The target is large ribosomal subunit protein uL22 from Desulfurellales.

Target sequence: MEARAFLRSAKISPIKVREVISLVKGKSVDEALVLLKYSNRKASFILKKLLESAVANALEQGMDVDSFKVKNVTADDGIRMKRYRARAMGRAGRIIKRTSNITVIIGK

Starting minibinder: PEYYSDELEERVEDRAVYYVLDQVEARQAREGRYILLSLSFQEEYDMFYPIFRRVFLEEVGVAPSDEFLDEFTREFLESLQ

Backbone model:
């Protein structure tokens, strides 16, 4: 049995997320949550929340998560967000921000 | 300040995450490993907003406007939803 969580258009580039993926892939869910807590990066915070959501989804489906591991984490390019600098500069300036579509899969 | 670089904003976010998780660690001693999931949007906002203000002030020397901080904080938190 598997459970998953998905985050669309996270405000972080896929490269930044992928830097954290190796810390958690293959680890038990409990071990992964501890590792994410101590890595002190935005990507780790995002992945920690998403992993907690995957666990909540598993529990809602009646799964026993005690032996679950992080089976896979993927980060794909999401939409690109236009960011205006008008608030800081007094007129509109446009910057393109990358986003990520992130999937976490947990299971035995 | 005229605008903030991507690198500055990322550093502000990373530093803010550090401070927020430090606060959460004390609460985890009582509440368990799913503390972040249990926080409401408003609770996260109240933790991040003053920390973002402080970190911007430290990095730039001037605090951003309240309007900028509100938008920055909401955008950060909404990207986690």
């Amino acid at each position: 049995m598997e459970a998953r969580a998905f985050l669309r258009s996270a405000k972080i580039s896929p490269i930044k997320v992928r830097e954290v993926i190796s810390l958690v892939k293959g680890k038990s869910v409990d071990e992964a949550l501890v590792l994410l807590k101590y890595s002190n990066r935005k990507a780790s915070f995002i992945l920690k929340k998403l992993l907690e959501s995957a666990v909540a989804n598993a529990l809602e489906q009646g799964m026993d998560v005690d032996s679950f591991k992080v089976k896979n984490v993927t980060a794909d390019d999401g939409i690109r967000m236009k960011r205006y600098r008008a608030r800081a500069m007094g007129r509109a300036g446009r910057i393109i921000k990358r986003t990520s579509n992130i999937t976490v899969i947990i299971g035995k | 300040p005229e605008y903030y670089s991507d690198e500055l904003e990322e550093r502000v976010e990373d530093r803010a995450v550090y401070y927020v998780l430090d606060q959460v660690e004390a609460r985890q001693a009582r509440e368990g490993r799913y503390i972040l999931l249990s926080l409401s949007f408003q609770e996260e906002y109240d933790m991040f907003y003053p920390i973002f203000r402080r970190v911007f002030l430290e990095e730039v020397g001037v605090a951003p406007s309240d309007e900028f901080l509100d938008e920055f904080t909401r955008e950060f938190l909404e990207s986690l939803q």

All structures here, and all gains, losses and neutral effects on binding, are computed rather than measured.

The first variant is E71D/F76L, in the binder's third helix, and it is predicted to enhance binding. E71 packs against target R87 and forms a salt bridge with it, whereas the shorter D71 pairs with target R83. L76 keeps the contact that F76 has with target K42, and binder F68 gains packing on target R85. Neither mutation can be credited alone, and both go into the parent sequence.

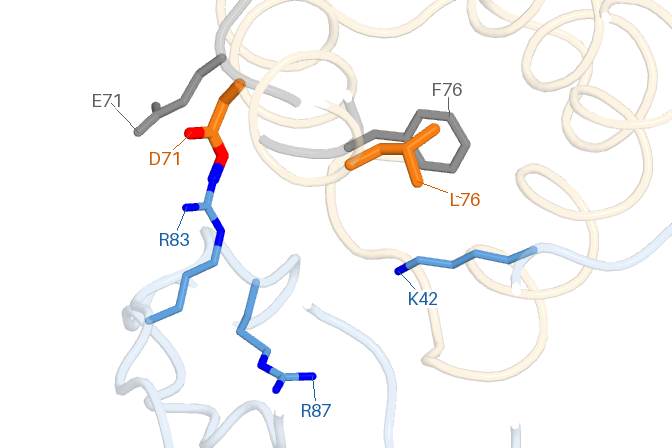
E71D/F76L with target K42, R83 and R87, showing old side chains in gray, new ones in orange and target residues in blue. Dashes in these pictures mark polar contacts in a single prediction; some don't hold up in repeat predictions, and the text doesn't count them.

Y34P appears to impair predicted binding severely. In the parent, Y34 lies in the loop after the first helix and rests against target E52. Proline removes the aromatic ring and restricts the backbone, either of which could unsettle this loop, but the variant has no reliable bound structure in which to check.

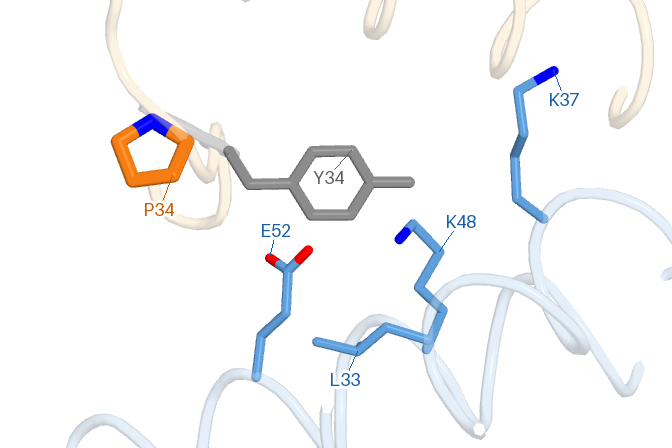
Y34P overlaid on the parent pose, with target L33, K37, K48 and E52.

E25S/F72V greatly weakens modelled binding, and the binder's placement becomes uncertain. E25, in the first helix, packs on target K37 and pairs with its charge, while F72 in the third helix only grazes target R85. A short, neutral serine cannot replace that salt bridge, which makes E25S the more obvious suspect, although the valine may also contribute.

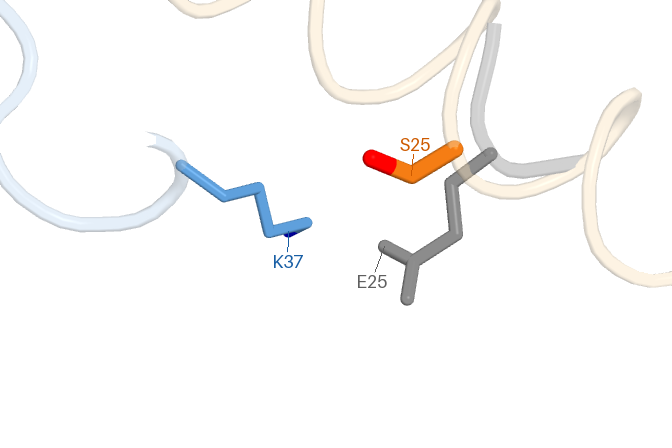
E25S overlaid on the parent pose, with target K37.

Next is E25Q on its own, and predicted binding is sharply diminished by it. Glutamine has nearly the size and shape of glutamate and can still form hydrogen bonds, but it carries no charge. Together with the serine variant, this suggests that target K37 needs a negative partner at binder position 25.

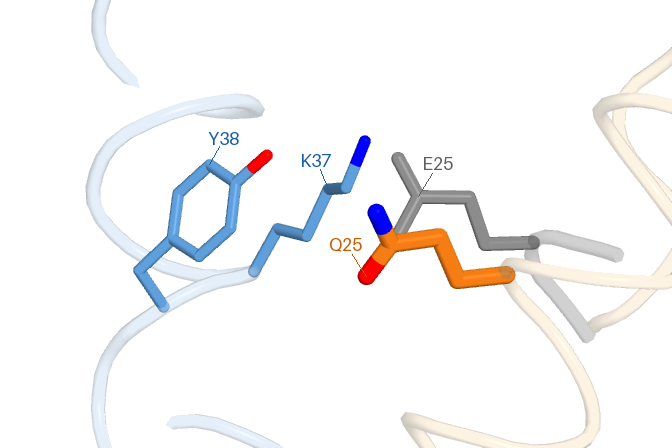
E25Q with target K37 and Y38.

E13I looks very damaging to computed binding. E13 sits in the first helix, where it lies against target K42 and forms a salt bridge with it. Isoleucine could in principle touch the lysine's hydrocarbon stem, but it offers nothing to the charged tip, which may be why no convincing complex emerges.

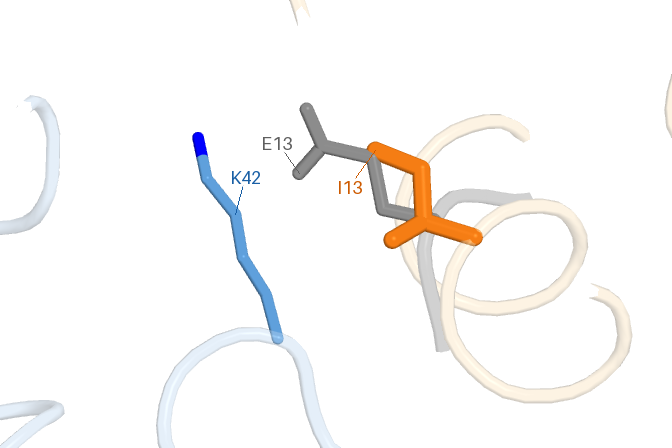
E13I with target K42.

Y34F weakens predicted binding by a wide margin. Phenylalanine keeps the ring and removes only the hydroxyl, yet the binder no longer settles into a dependable pose. The parent's packing between Y34 and target E52 does not explain so large an effect. A polar role for the hydroxyl would fit both this variant and the proline one, but that is an inference.

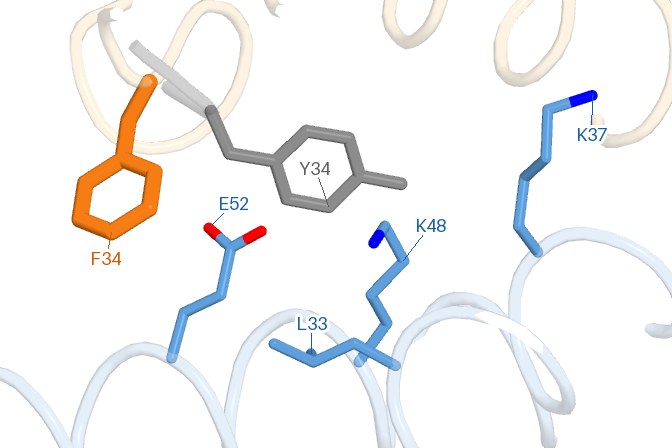
Y34F overlaid on the parent pose, with target L33, K37, K48 and E52.

With D14W, in the first helix, modelled binding is greatly diminished. D14 packs against target R41 and hydrogen-bonds to the backbone of target K42. A bond to backbone demands a fairly exact distance and direction, since the partner has little freedom to move. Tryptophan probably both forfeits this bond and crowds the site.

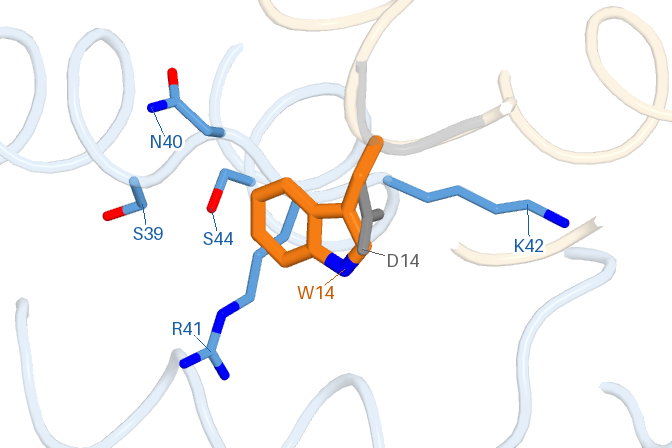
D14W overlaid on the parent pose, with target S39, N40, R41, K42 and S44.

F48Y/L80Y is expected to impair binding heavily. Binder F48, in the second helix, and L80, in the third, both lean on target F45, and L80 also reaches target I46 and K49. The two tyrosines bring hydroxyls and extra bulk to a largely hydrophobic patch that may have room for neither. With no trustworthy pose and no single mutants, the blame cannot be divided.

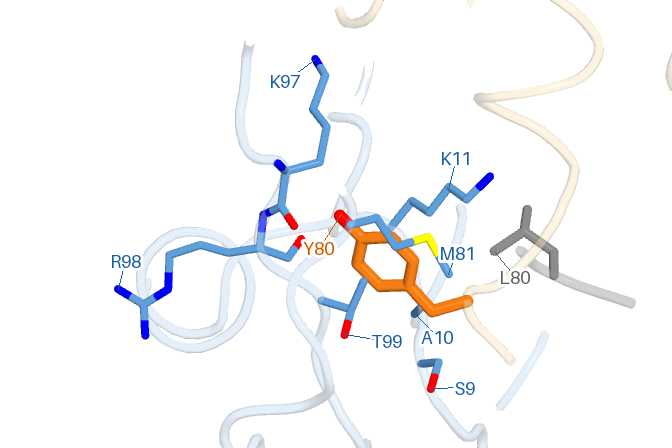
L80Y overlaid on the parent pose, with target S9, A10, K11, M81, K97, R98 and T99.

L21M strengthens predicted binding. This first-helix position touches target K37, F45 and K48 both before and after the mutation, so new partners do not account for the gain. Methionine is unbranched and more flexible than leucine, and it may fit more comfortably between the aromatic ring and the two lysine stems. M21 joins the parent sequence.

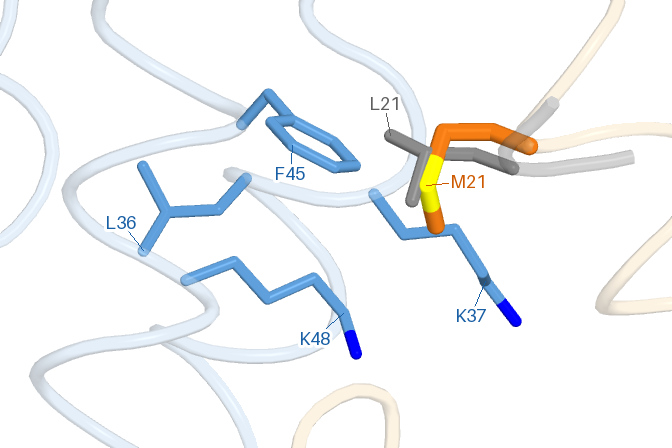
L21M with target L36, K37, F45 and K48.

The next variant is R33Q, and computed binding falls steeply with it. In the parent, R33 reaches from the binder's loop to form a salt bridge with target D30. Glutamine is shorter and neutral, so it would give up that pairing. The variant cannot be placed with any certainty, however, and an effect on the loop's own shape is also possible.

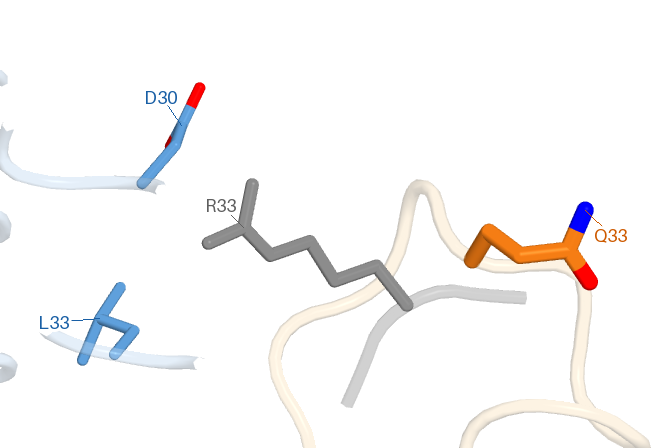
R33Q overlaid on the parent pose, with target D30 and L33.

M21I appears to impair modelled binding badly. Isoleucine is hydrophobic too, but it branches right next to the backbone, is less favorable in a helix and has less reach than methionine toward target K37, F45 and K48. Since methionine ranks above leucine and far above isoleucine, shape seems to matter here beyond simple hydrophobicity.

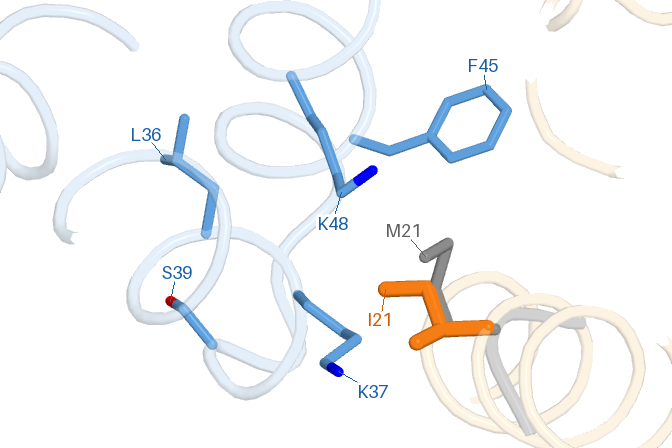
M21I overlaid on the parent pose, with target L36, K37, S39, F45 and K48.

E9D/F72L greatly weakens predicted binding and leaves no well-defined complex. In the parent, E9 in the first helix bridges to both target R85 and K97, while F72 just brushes target R85. Aspartate keeps the charge but may be too short to serve both partners. Alternatively, the F72 ring may support the binder's fold. Both variants that replace it fare badly, though neither isolates it.

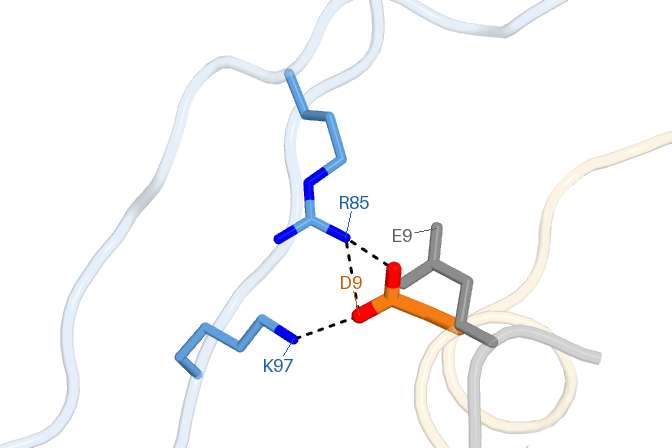
E9D with target R85 and K97.

Now take D14T/E67W, which lowers computed binding drastically. D14 here contacts target N40 and R41 and holds its hydrogen bond to the target K42 backbone, while E67 in the third helix rests on target A86. Threonine is far smaller than the tryptophan tried earlier at position 14, so losing aspartate's hydrogen-bonding geometry could be the common cause. The bulky W67 could also be responsible.

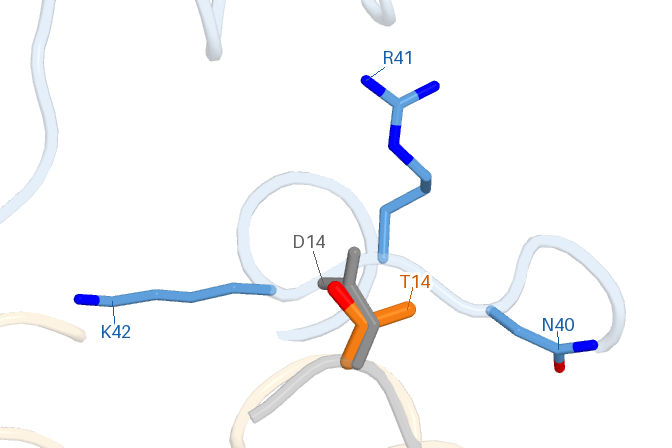
D14T overlaid on the parent pose, with target N40, R41 and K42.

E75D appears to have essentially no effect on predicted binding. E75, in the third helix, packs on target K11 and R83 and forms salt bridges with target R83 and R85. D75 loses the packing, keeps both bridges and adds one to target K11, while binder Y3 picks up a contact with target G93. These changes may simply cancel, and the parent sequence keeps E75.

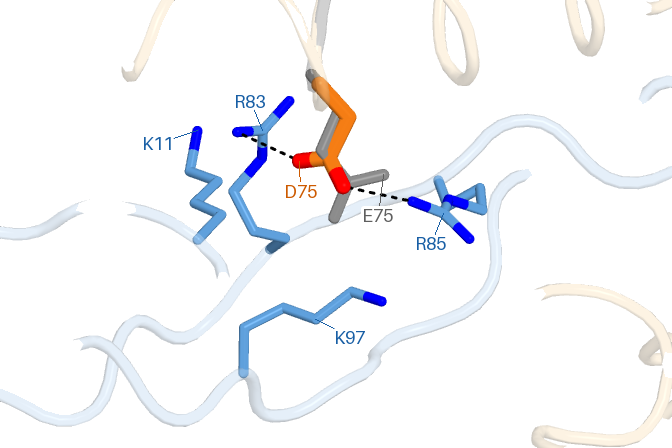
E75D with target K11, R83, R85 and K97.

L37A strengthens modelled binding. This loop residue hydrogen-bonds to target E52 through its backbone, so alanine retains the bond, along with packing on E52, while giving up contact with target S53. Elsewhere, binder E25 gains a salt bridge to target K48, and binder Y34 a hydrogen bond to target D30. Binder R33 and D71 lose their bridges to target D30 and R85 respectively, and binder L80 leaves target K49. The smaller side chain may let the loop seat better, and the R33 bridge is apparently dispensable in this setting. A37 is carried forward.

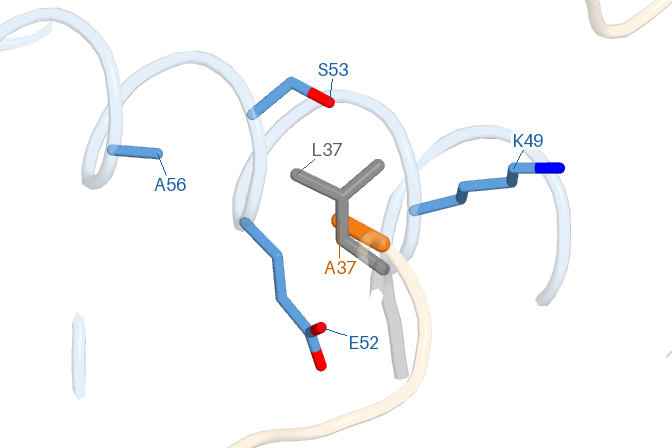
L37A with target K49, E52, S53 and A56.

When E13M/E78I is examined, predicted binding is much diminished. E78, in the third helix, has no lasting contact with the target, whereas E13 still packs and pairs with target K42. Methionine suits a helix better than the isoleucine tried at position 13, but it is just as uncharged. The missing salt bridge would explain both results, although a cost from I78 cannot be excluded.

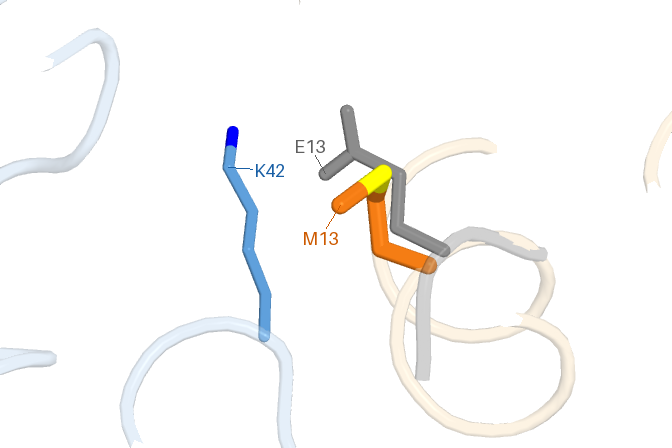
E13M overlaid on the parent pose, with target K42.

Y4K is expected to impair binding. Y4, in the binder's N-terminal loop, makes only glancing contact with target R87. K4 finds no steady partner, and binder E75 loses its packing on target K11. A positive charge may be unwelcome near this arginine-rich stretch of the target, though the contacts give only a weak explanation. The parent sequence keeps Y4.

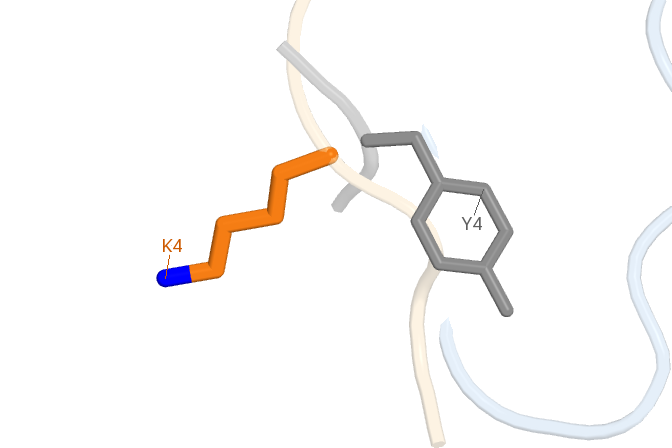
Y4K, with no target residue close enough to be drawn.

The best design overall is L21M/L37A/E71D/F76L, which is predicted to bind far better than the start and has a confidently modelled interface.

Final sequence: PEYYSDELEERVEDRAVYYVMDQVEARQAREGRYILASLSFQEEYDMFYPIFRRVFLEEVGVAPSDEFLDDFTRELLESLQ

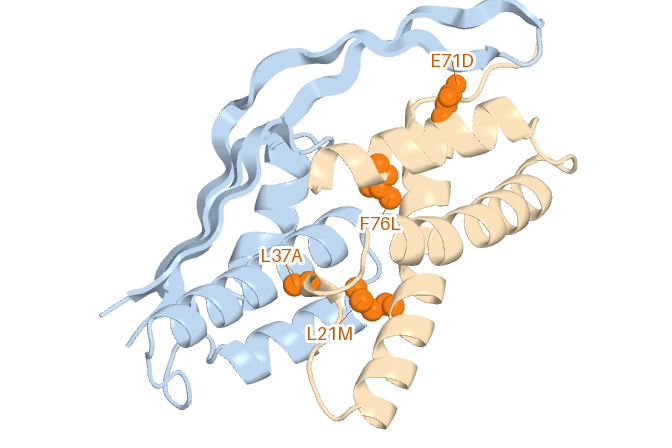
The final complex, with the target in pale blue, the binder in pale orange and side chains that differ from the start as orange spheres.

Against this target, the predictions favor a hydrophobic center surrounded by acidic side chains. Binder V17, M21, L36, F48 and L80 gather around target F45, with flexible methionine the best residue tried at position 21. Around them, glutamate is favored at binder 13 for target K42 and at binder 25 for target K37 and K48, as is aspartate at binder 14 for the target K42 backbone. Binder E9 and E75 engage the basic residues around target R85, and position 75 accepts either acid. In the binder's loop, the preference is for arginine at 33, tyrosine at 34 and a small residue at 37, whose backbone bonds to target E52.

The predictions argue against neutralizing the acids at binder 13 and 25, and against tryptophan at 14, isoleucine at 21 or lysine at 4. Paired tyrosines at 48 and 80 are also disfavored, and shortening E9 or replacing F72 deserves caution, though that evidence comes only from double mutations. Even conservative changes such as E25Q and Y34F can carry a large predicted cost.